Antibody Fv design against a nuclear transport factor 2 family protein from Methanocorpusculaceae

Target (its residues carry no prefix): MMKPPVQSEEEISKTLLSLLDAYETADIVGIQRYMSRDVDIHVHELNLRGCAAFFKIYHPEKITLSDFSVKTLGDVGWGYGTITRKNSVMHFSTVFKKKRNHEWKMVHLHLSDACL

Starting Fv (heavy chain H:, light chain L:, each numbered sequentially): VH: EVQLQESGPSLVKPSQTLSLTCSVTGDSVATRRWSWIRKFPGNKLEYMGYINPAEITYYHPSLKSRISITRDTSKNQYYLQLNSVTTEDTATYYCARGNLDYWGQGTSVTVSS VL: DIVLTQSPATLSVTPGDSVSLSCRASQSINKKLHWYQQKSHESPRLLIKYASELESGIPSRFSGSGSGTDFTLSINSVETEDFGMYFCQQSLQLPYTFGGGTKLEIK

Predicted complex (target, then binder):
């Protein structure tokens, strides 16, 4: 709890990268480590409530993180960035929460197409 | 394009430590998991382990007491250390990305007195 | 560990023939099975991921099928550059494991 914001921001950035890596490698256990069971994910018209809904449509895909800015206050981190998927650039916003075991998990993700 | 290149000694004596370097271009060692695989004489492939973006590692259970995988993001390299080698560690060693979609050329290592 | 058994061990063919290579898993791995080609003195090259997905840049004469425990790599009209070793690999659980390989050689 008493860590400086920069260290918490680095922890969240590594968590996001590890989540994207688990996503890309079809590592289901890894995804569950970095994503809350109750995560809310919004992509275009899709609103996915919970990991179970996410896993029903999940297919592994290469994702490159271009930018990520994150701020923290206590056990909550929020941020935004840009990812590249095969043929599209997307902006995202995200919320992470630090759990009782001191690991960060994604609790919210919103993806939208990059404005041209 | 993503390229991986192994480097290190081709001959190591029993009981010594085998140290290998994988140099990566076209991608970042910080953003994905990176693996080591070896191919024994007779074409048997063994997955040795990985390091992920949070520097969490996985090691094959048979190697767990002897293996270390580390990285240096400023050099865009990652490393294999295998301690206390025997002649049974003679193999071609490969580094590979993620889901093993890109492999290095491989480096042949002989463990012999 | 999940054991992958490849057959046949060697397959001798003439360029232009179509062939199928088998990989069987000791337990269900769903579609988490990948195929690699390795020519002499080269690194393995990913051909097919997740049983049937052709990797970018791989000729369409390569295809994969199967789910569960039985998987097949097919090469339609073998070309001279296709001769070499073929390995299957599972990614359902760690440690990832490989099959023993099938050597595709010229008759």

All structures and binding effects here are computed, not measured, and may be mistaken.

1. What does H:P53L, in CDR-H2, do to the starting design? Result: the candidate scores below it. H:Pro53 rests against helical Leu17, Ser18 and Asp21, whereas leucine misses Ser18. CDR-H1 also shifts toward Lys62: H:Thr31 leaves Leu17, and H:Arg32 loses its packing on Glu24 and its hydrogen bond to the Ile63 backbone. Compact, rigid proline probably fits this helix better. The start remains the reference.

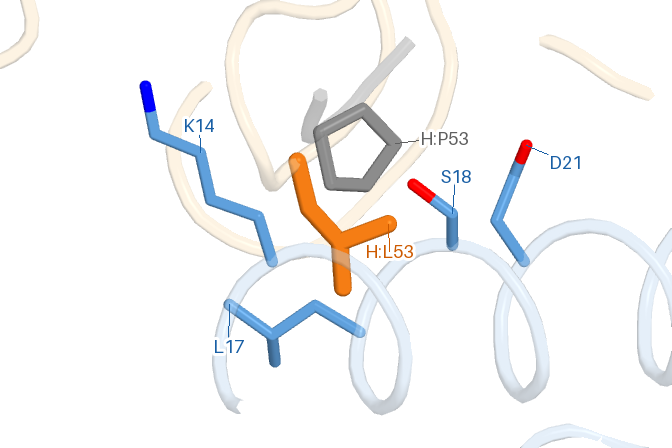
H:P53L beside Leu17, Ser18 and Asp21, with the old side chain gray, the new one orange and target residues blue. Dashes in these pictures mark polar contacts in a single prediction; the text follows the consensus of the predictions, so the two can differ.

2. How does L:L94K, in CDR-L3, fare? Result: it is predicted to boost binding and becomes the reference. Neither leucine nor lysine touches the target consistently here, so the contacts do not explain the gain.

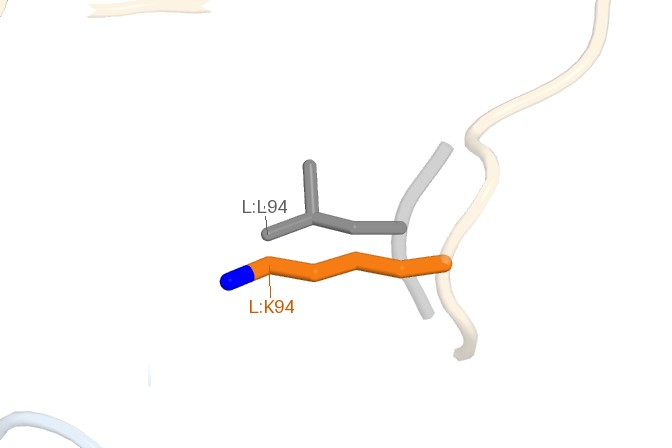
L:L94K, with no target residue near enough to draw.

3. What follows from H:N52W + H:A54L + H:D101Q? Result: the candidate scores far below the reference and is dropped. The model cannot place it reliably. In the reference, H:Asn52 hydrogen-bonds to Tyr34, the H:Ala54 backbone to Ser18, and H:Asp101 forms a salt bridge with Lys62. Bulk may crowd CDR-H2, and glutamine removes the charge, but these effects cannot be separated.

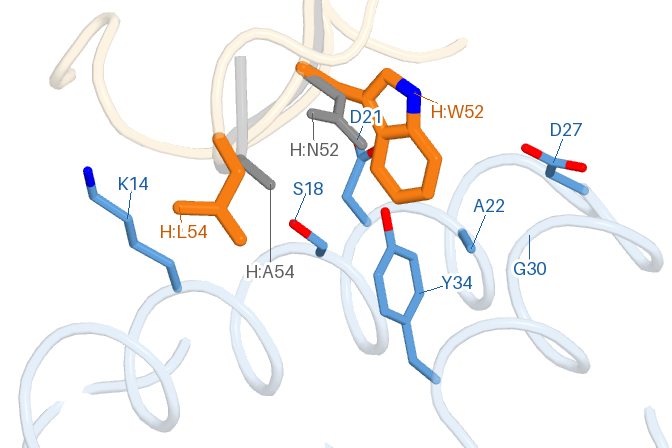
H:N52W + H:A54L laid onto the reference pose, near Ser18, Asp21 and Tyr34.

4. And two phenylalanines, H:P53F + L:Y50F? Result: the calculation strongly disfavors them, yielding no trustworthy complex, so the reference stands. Phenylalanine may be too large for proline's place against the helix, as leucine may have been. In CDR-L2, L:Tyr50 lies against loop residues Ala26 and Pro60; its replacement keeps the ring but lacks the hydroxyl. Either change could be responsible.

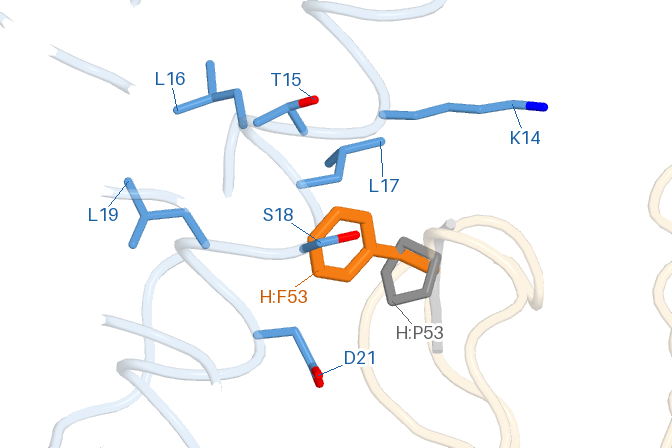
H:P53F laid onto the reference pose, near Leu17, Ser18 and Asp21.

5. How does H:Y50M + H:G98N + L:Y50N compare? Result: it is much less likely to bind, by the model, and is discarded. Its placement is uncertain. In the reference, H:Tyr50 only grazes Asp27, and H:Gly98 in CDR-H3 grazes Thr25. Asparagine might be cramped where glycine sat, while at L:50 it offers Ala26 and Pro60 little nonpolar surface.

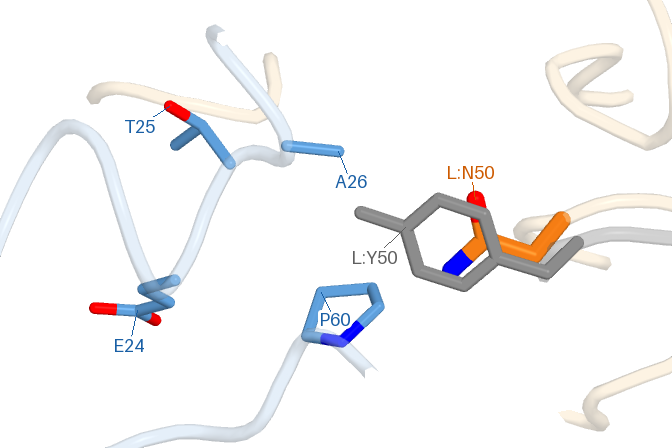
L:Y50N near Ala26 and Pro60.

6. What about L:K31S + L:K32F in CDR-L1, together with the reversion L:K94L? Result: the modelled interface deteriorates, and all three lysines stay. L:Phe32 leans on Ala26, where lysine hydrogen-bonded to the backbone, and H:Arg32 loses its bond to Ile63. Positions L:31 and L:94 make no lasting contact either way. Undoing candidate 2 may account for some of the decline, so phenylalanine cannot be singled out.

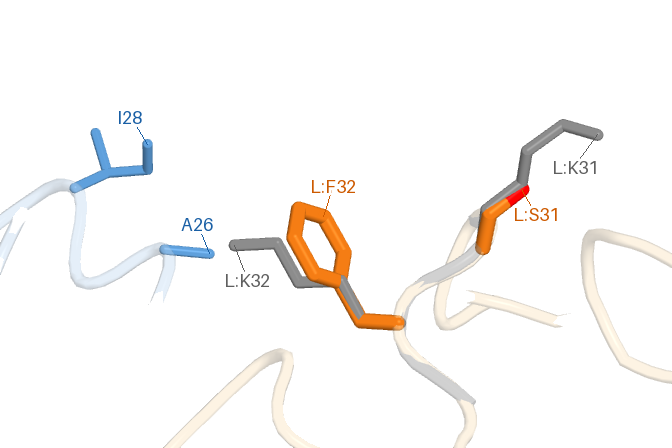
L:K31S + L:K32F near Ala26 and Ile28.

7. What happens with H:R33Y + H:G98L? Result: the pair is predicted to diminish binding sharply and is not kept. No dependable binding geometry emerges. H:Arg33, in CDR-H1, forms salt bridges with Asp21 and Asp27 and hydrogen-bonds to Thr25, while its backbone bonds to Asp21. Uncharged tyrosine cannot supply those salt bridges, a plausible cause, though leucine may also crowd Thr25.

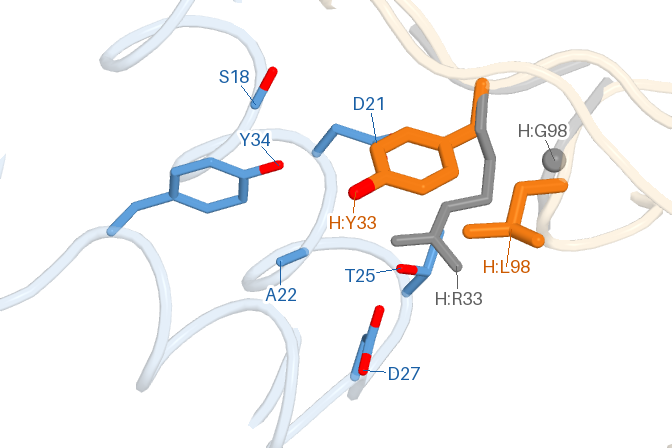
H:R33Y + H:G98L laid onto the reference pose, near Asp21, Thr25 and Asp27.

8. How do two arginines, H:N99R + L:Y50R, perform? Result: they score far below the reference, which is retained. The complex cannot be modelled with confidence. H:Asn99 in CDR-H3 sits against Thr25, and L:Tyr50 covers Ala26 and Pro60. Long, charged side chains may suit these small, uncharged partners poorly, despite the acidic residues nearby.

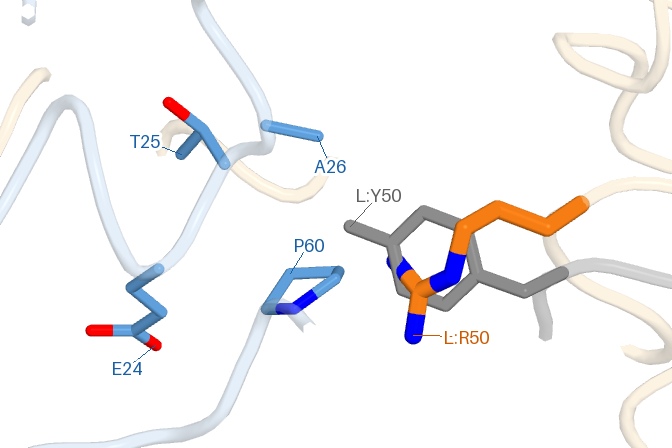
L:Y50R near Glu24, Ala26 and Pro60.

9. What is the effect of H:R33P + H:A54S + H:N99D? Result: the candidate is heavily disfavored and set aside, with its position on the target unresolved. Proline has neither arginine's charge nor a backbone NH to donate a hydrogen bond. Aspartate at H:99 brings negative charge toward Glu24. Serine could in principle keep the H:Ala54 backbone bond to Ser18, but its own effect is unknown.

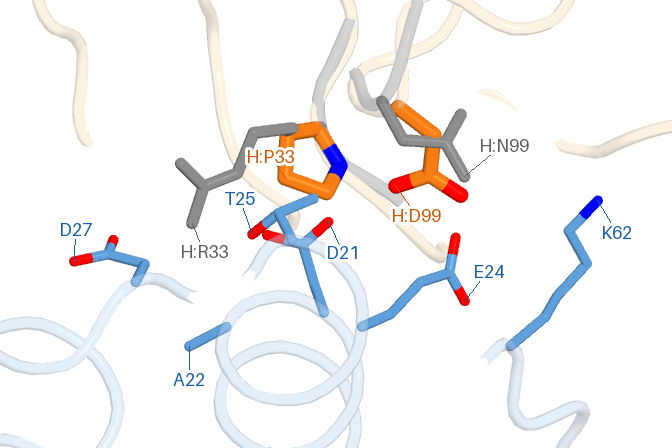
H:R33P + H:N99D laid onto the reference pose, near Asp21, Glu24, Thr25 and Asp27.

10. What does H:N52D do alone? Result: it is less likely to bind, by the model, so the reference is unchanged. Aspartate keeps the hydrogen bond to Tyr34 and adds one to Ser18, so the contacts do not account for the decline. Placing a negative charge near Asp21 may carry a cost in this setting.

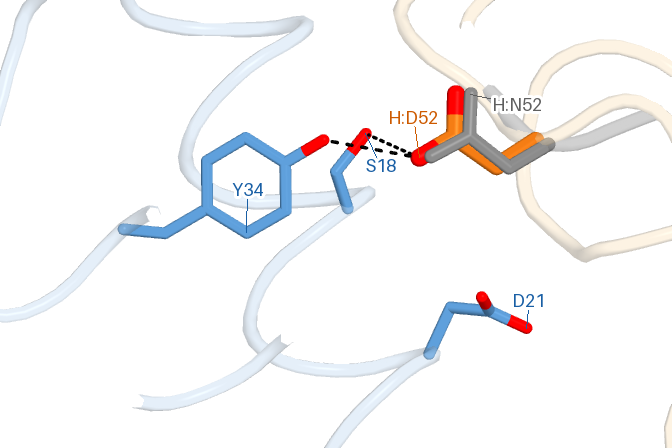
H:N52D among Ser18, Asp21 and Tyr34.

11. How does H:I56V, in CDR-H2, compare? Result: it scores about level with the reference and is not adopted. Isoleucine brushes the target's Arg33 and Tyr34, while the shorter valine settles against that arginine. Either branched side chain seems acceptable here.

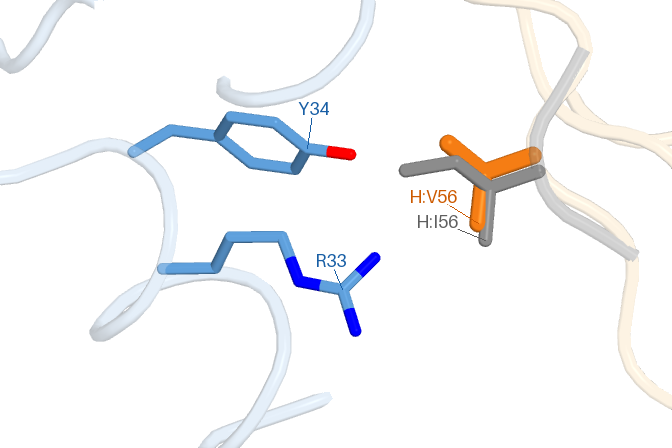
H:I56V beside the target's Arg33 and Tyr34.

12. What comes of H:W34S + H:N52D + H:N99P? Result: the modelled interface improves, and all three mutations enter the reference. H:Pro99 lies against Glu24 as well as Thr25, and H:Asp52 again bonds to Ser18 and Tyr34. Position H:34 has no regular target contact before or after.

Elsewhere, H:Tyr50 gains a hydrogen bond to Asp27, and H:Ala54 meets Lys14. H:Arg32 gives up its Glu24 packing and Ile63 bond, and replaces H:Arg97 as the positive charge near Lys62. Since H:N52D alone was disfavored, the gain presumably depends on one or both companions, perhaps through reshaping the loops.

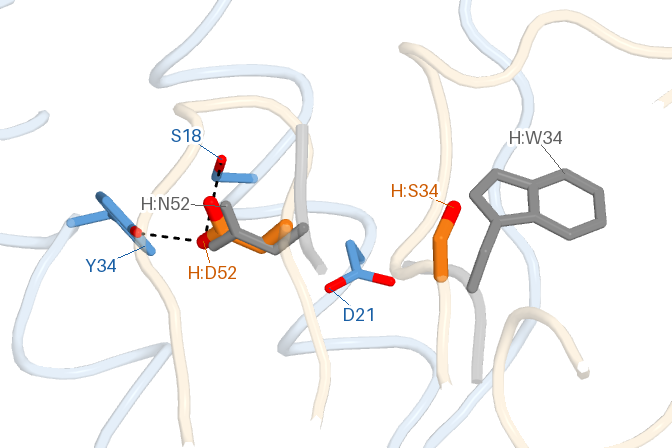
H:W34S + H:N52D, with Ser18, Asp21 and Tyr34.

13. Where does H:R33H + H:P53Q rank? Result: it falls far below the reference and is dropped. The model finds no convincing way to seat it. Histidine is shorter than arginine and mostly neutral, so it is unlikely to bridge Asp21 and Asp27. Glutamine puts a flexible, polar chain against Leu17. Both fit earlier losses at these positions, though neither is isolated.

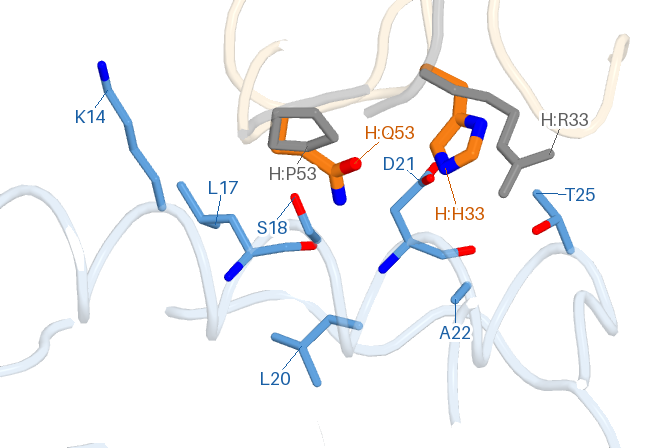
H:R33H + H:P53Q laid onto the reference pose, near Leu17, Ser18, Asp21 and Thr25.

14. What does H:I56V + L:S91V give? Result: the calculation favors the pair, which becomes the reference. H:Val56 rests on the target's Arg33, as isoleucine does by this stage. In CDR-L3, L:Val91 lightly touches Ala26, where serine had no consistent contact, and L:Lys32 loses its bond to the Ala26 backbone. The earlier neutrality of H:I56V hints at L:Val91 as the contributor, but the background has changed and that mutation is never tested alone.

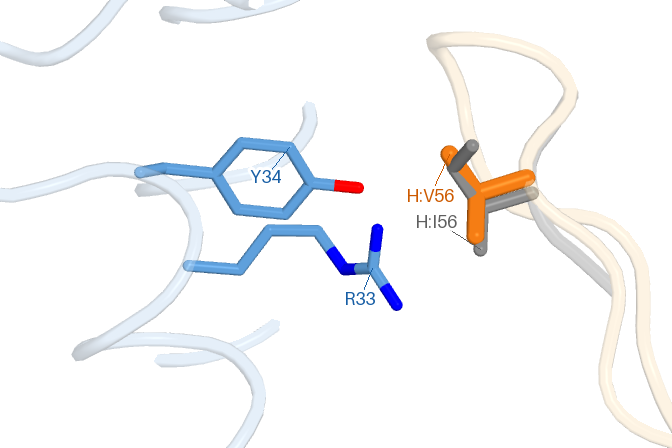
H:I56V next to the target's Arg33 and Tyr34.

15. How does H:G98Y + L:Y50K fare? Result: predicted binding diminishes greatly, and the reference holds. The candidate has no reliable placement. L:Tyr50 by now hydrogen-bonds to the Glu24 backbone besides covering Ala26 and Pro60, a combination lysine is unlikely to reproduce. Tyrosine at H:98 adds a large ring where glycine skims Thr25, and may not fit.

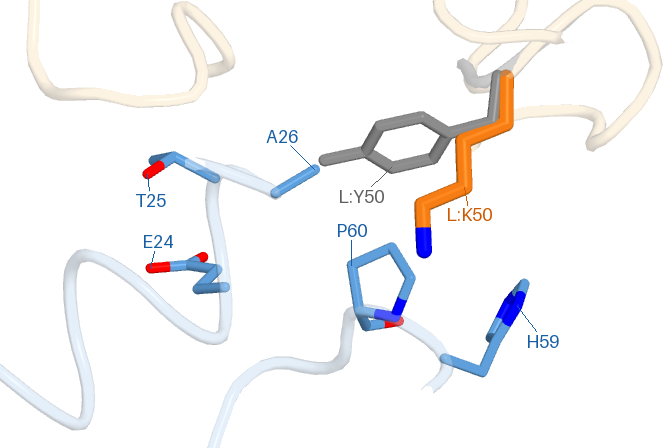
H:G98Y + L:Y50K is represented by L:Y50K laid onto the reference pose, near Glu24, Ala26 and Pro60.

The best design is candidate 14, carrying H:W34S + H:N52D + H:I56V + H:N99P + L:S91V + L:L94K. It scores far above the start, with a confidently modelled interface.

Final sequence: VH: EVQLQESGPSLVKPSQTLSLTCSVTGDSVATRRSSWIRKFPGNKLEYMGYIDPAEVTYYHPSLKSRISITRDTSKNQYYLQLNSVTTEDTATYYCARGPLDYWGQGTSVTVSS VL: DIVLTQSPATLSVTPGDSVSLSCRASQSINKKLHWYQQKSHESPRLLIKYASELESGIPSRFSGSGSGTDFTLSINSVETEDFGMYFCQQVLQKPYTFGGGTKLEIK

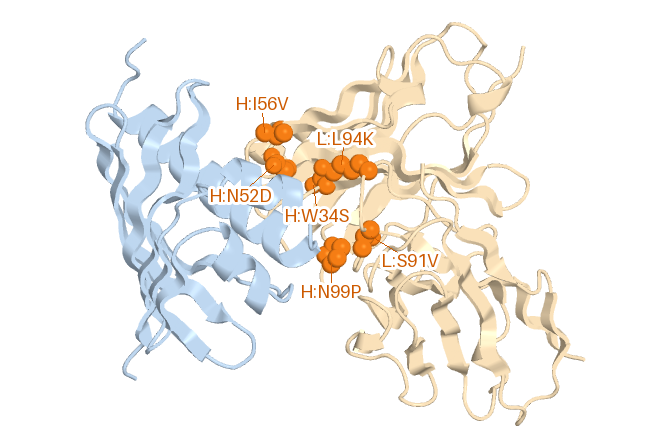
The final complex, with the target pale blue, the binder pale orange and side chains that differ from the start as orange spheres.

The predictions favor a binder that meets this target's acidic patch with well-placed positive charge. H:Arg33 bridges Asp21 and Asp27, H:Arg32 pairs with Glu24, and L:Lys94, initially out of contact, forms a salt bridge with Asp27 in the final model. Along the helix, they favor compact residues: H:Pro53 against Leu17, Ser18 and Asp21, H:Ala54 by Lys14, and H:Gly98 and H:Pro99 by Thr25.

The Ala26 and Pro60 surface appears to suit L:Tyr50, whose ring packs there while the residue also bonds to the Glu24 backbone. Polar side chains complete the site, with H:Tyr50 bonding to Asp27, L:Glu53 to His59, and H:Asp52 to Ser18 and Tyr34, although that aspartate is favored only alongside H:W34S + H:N99P.

The calculations argue against replacing H:Arg33, H:Pro53 or L:Tyr50, and against adding bulk at H:52, H:54 or H:98. Apart from H:P53L, that evidence comes from combined mutations, so it is less certain for any single position.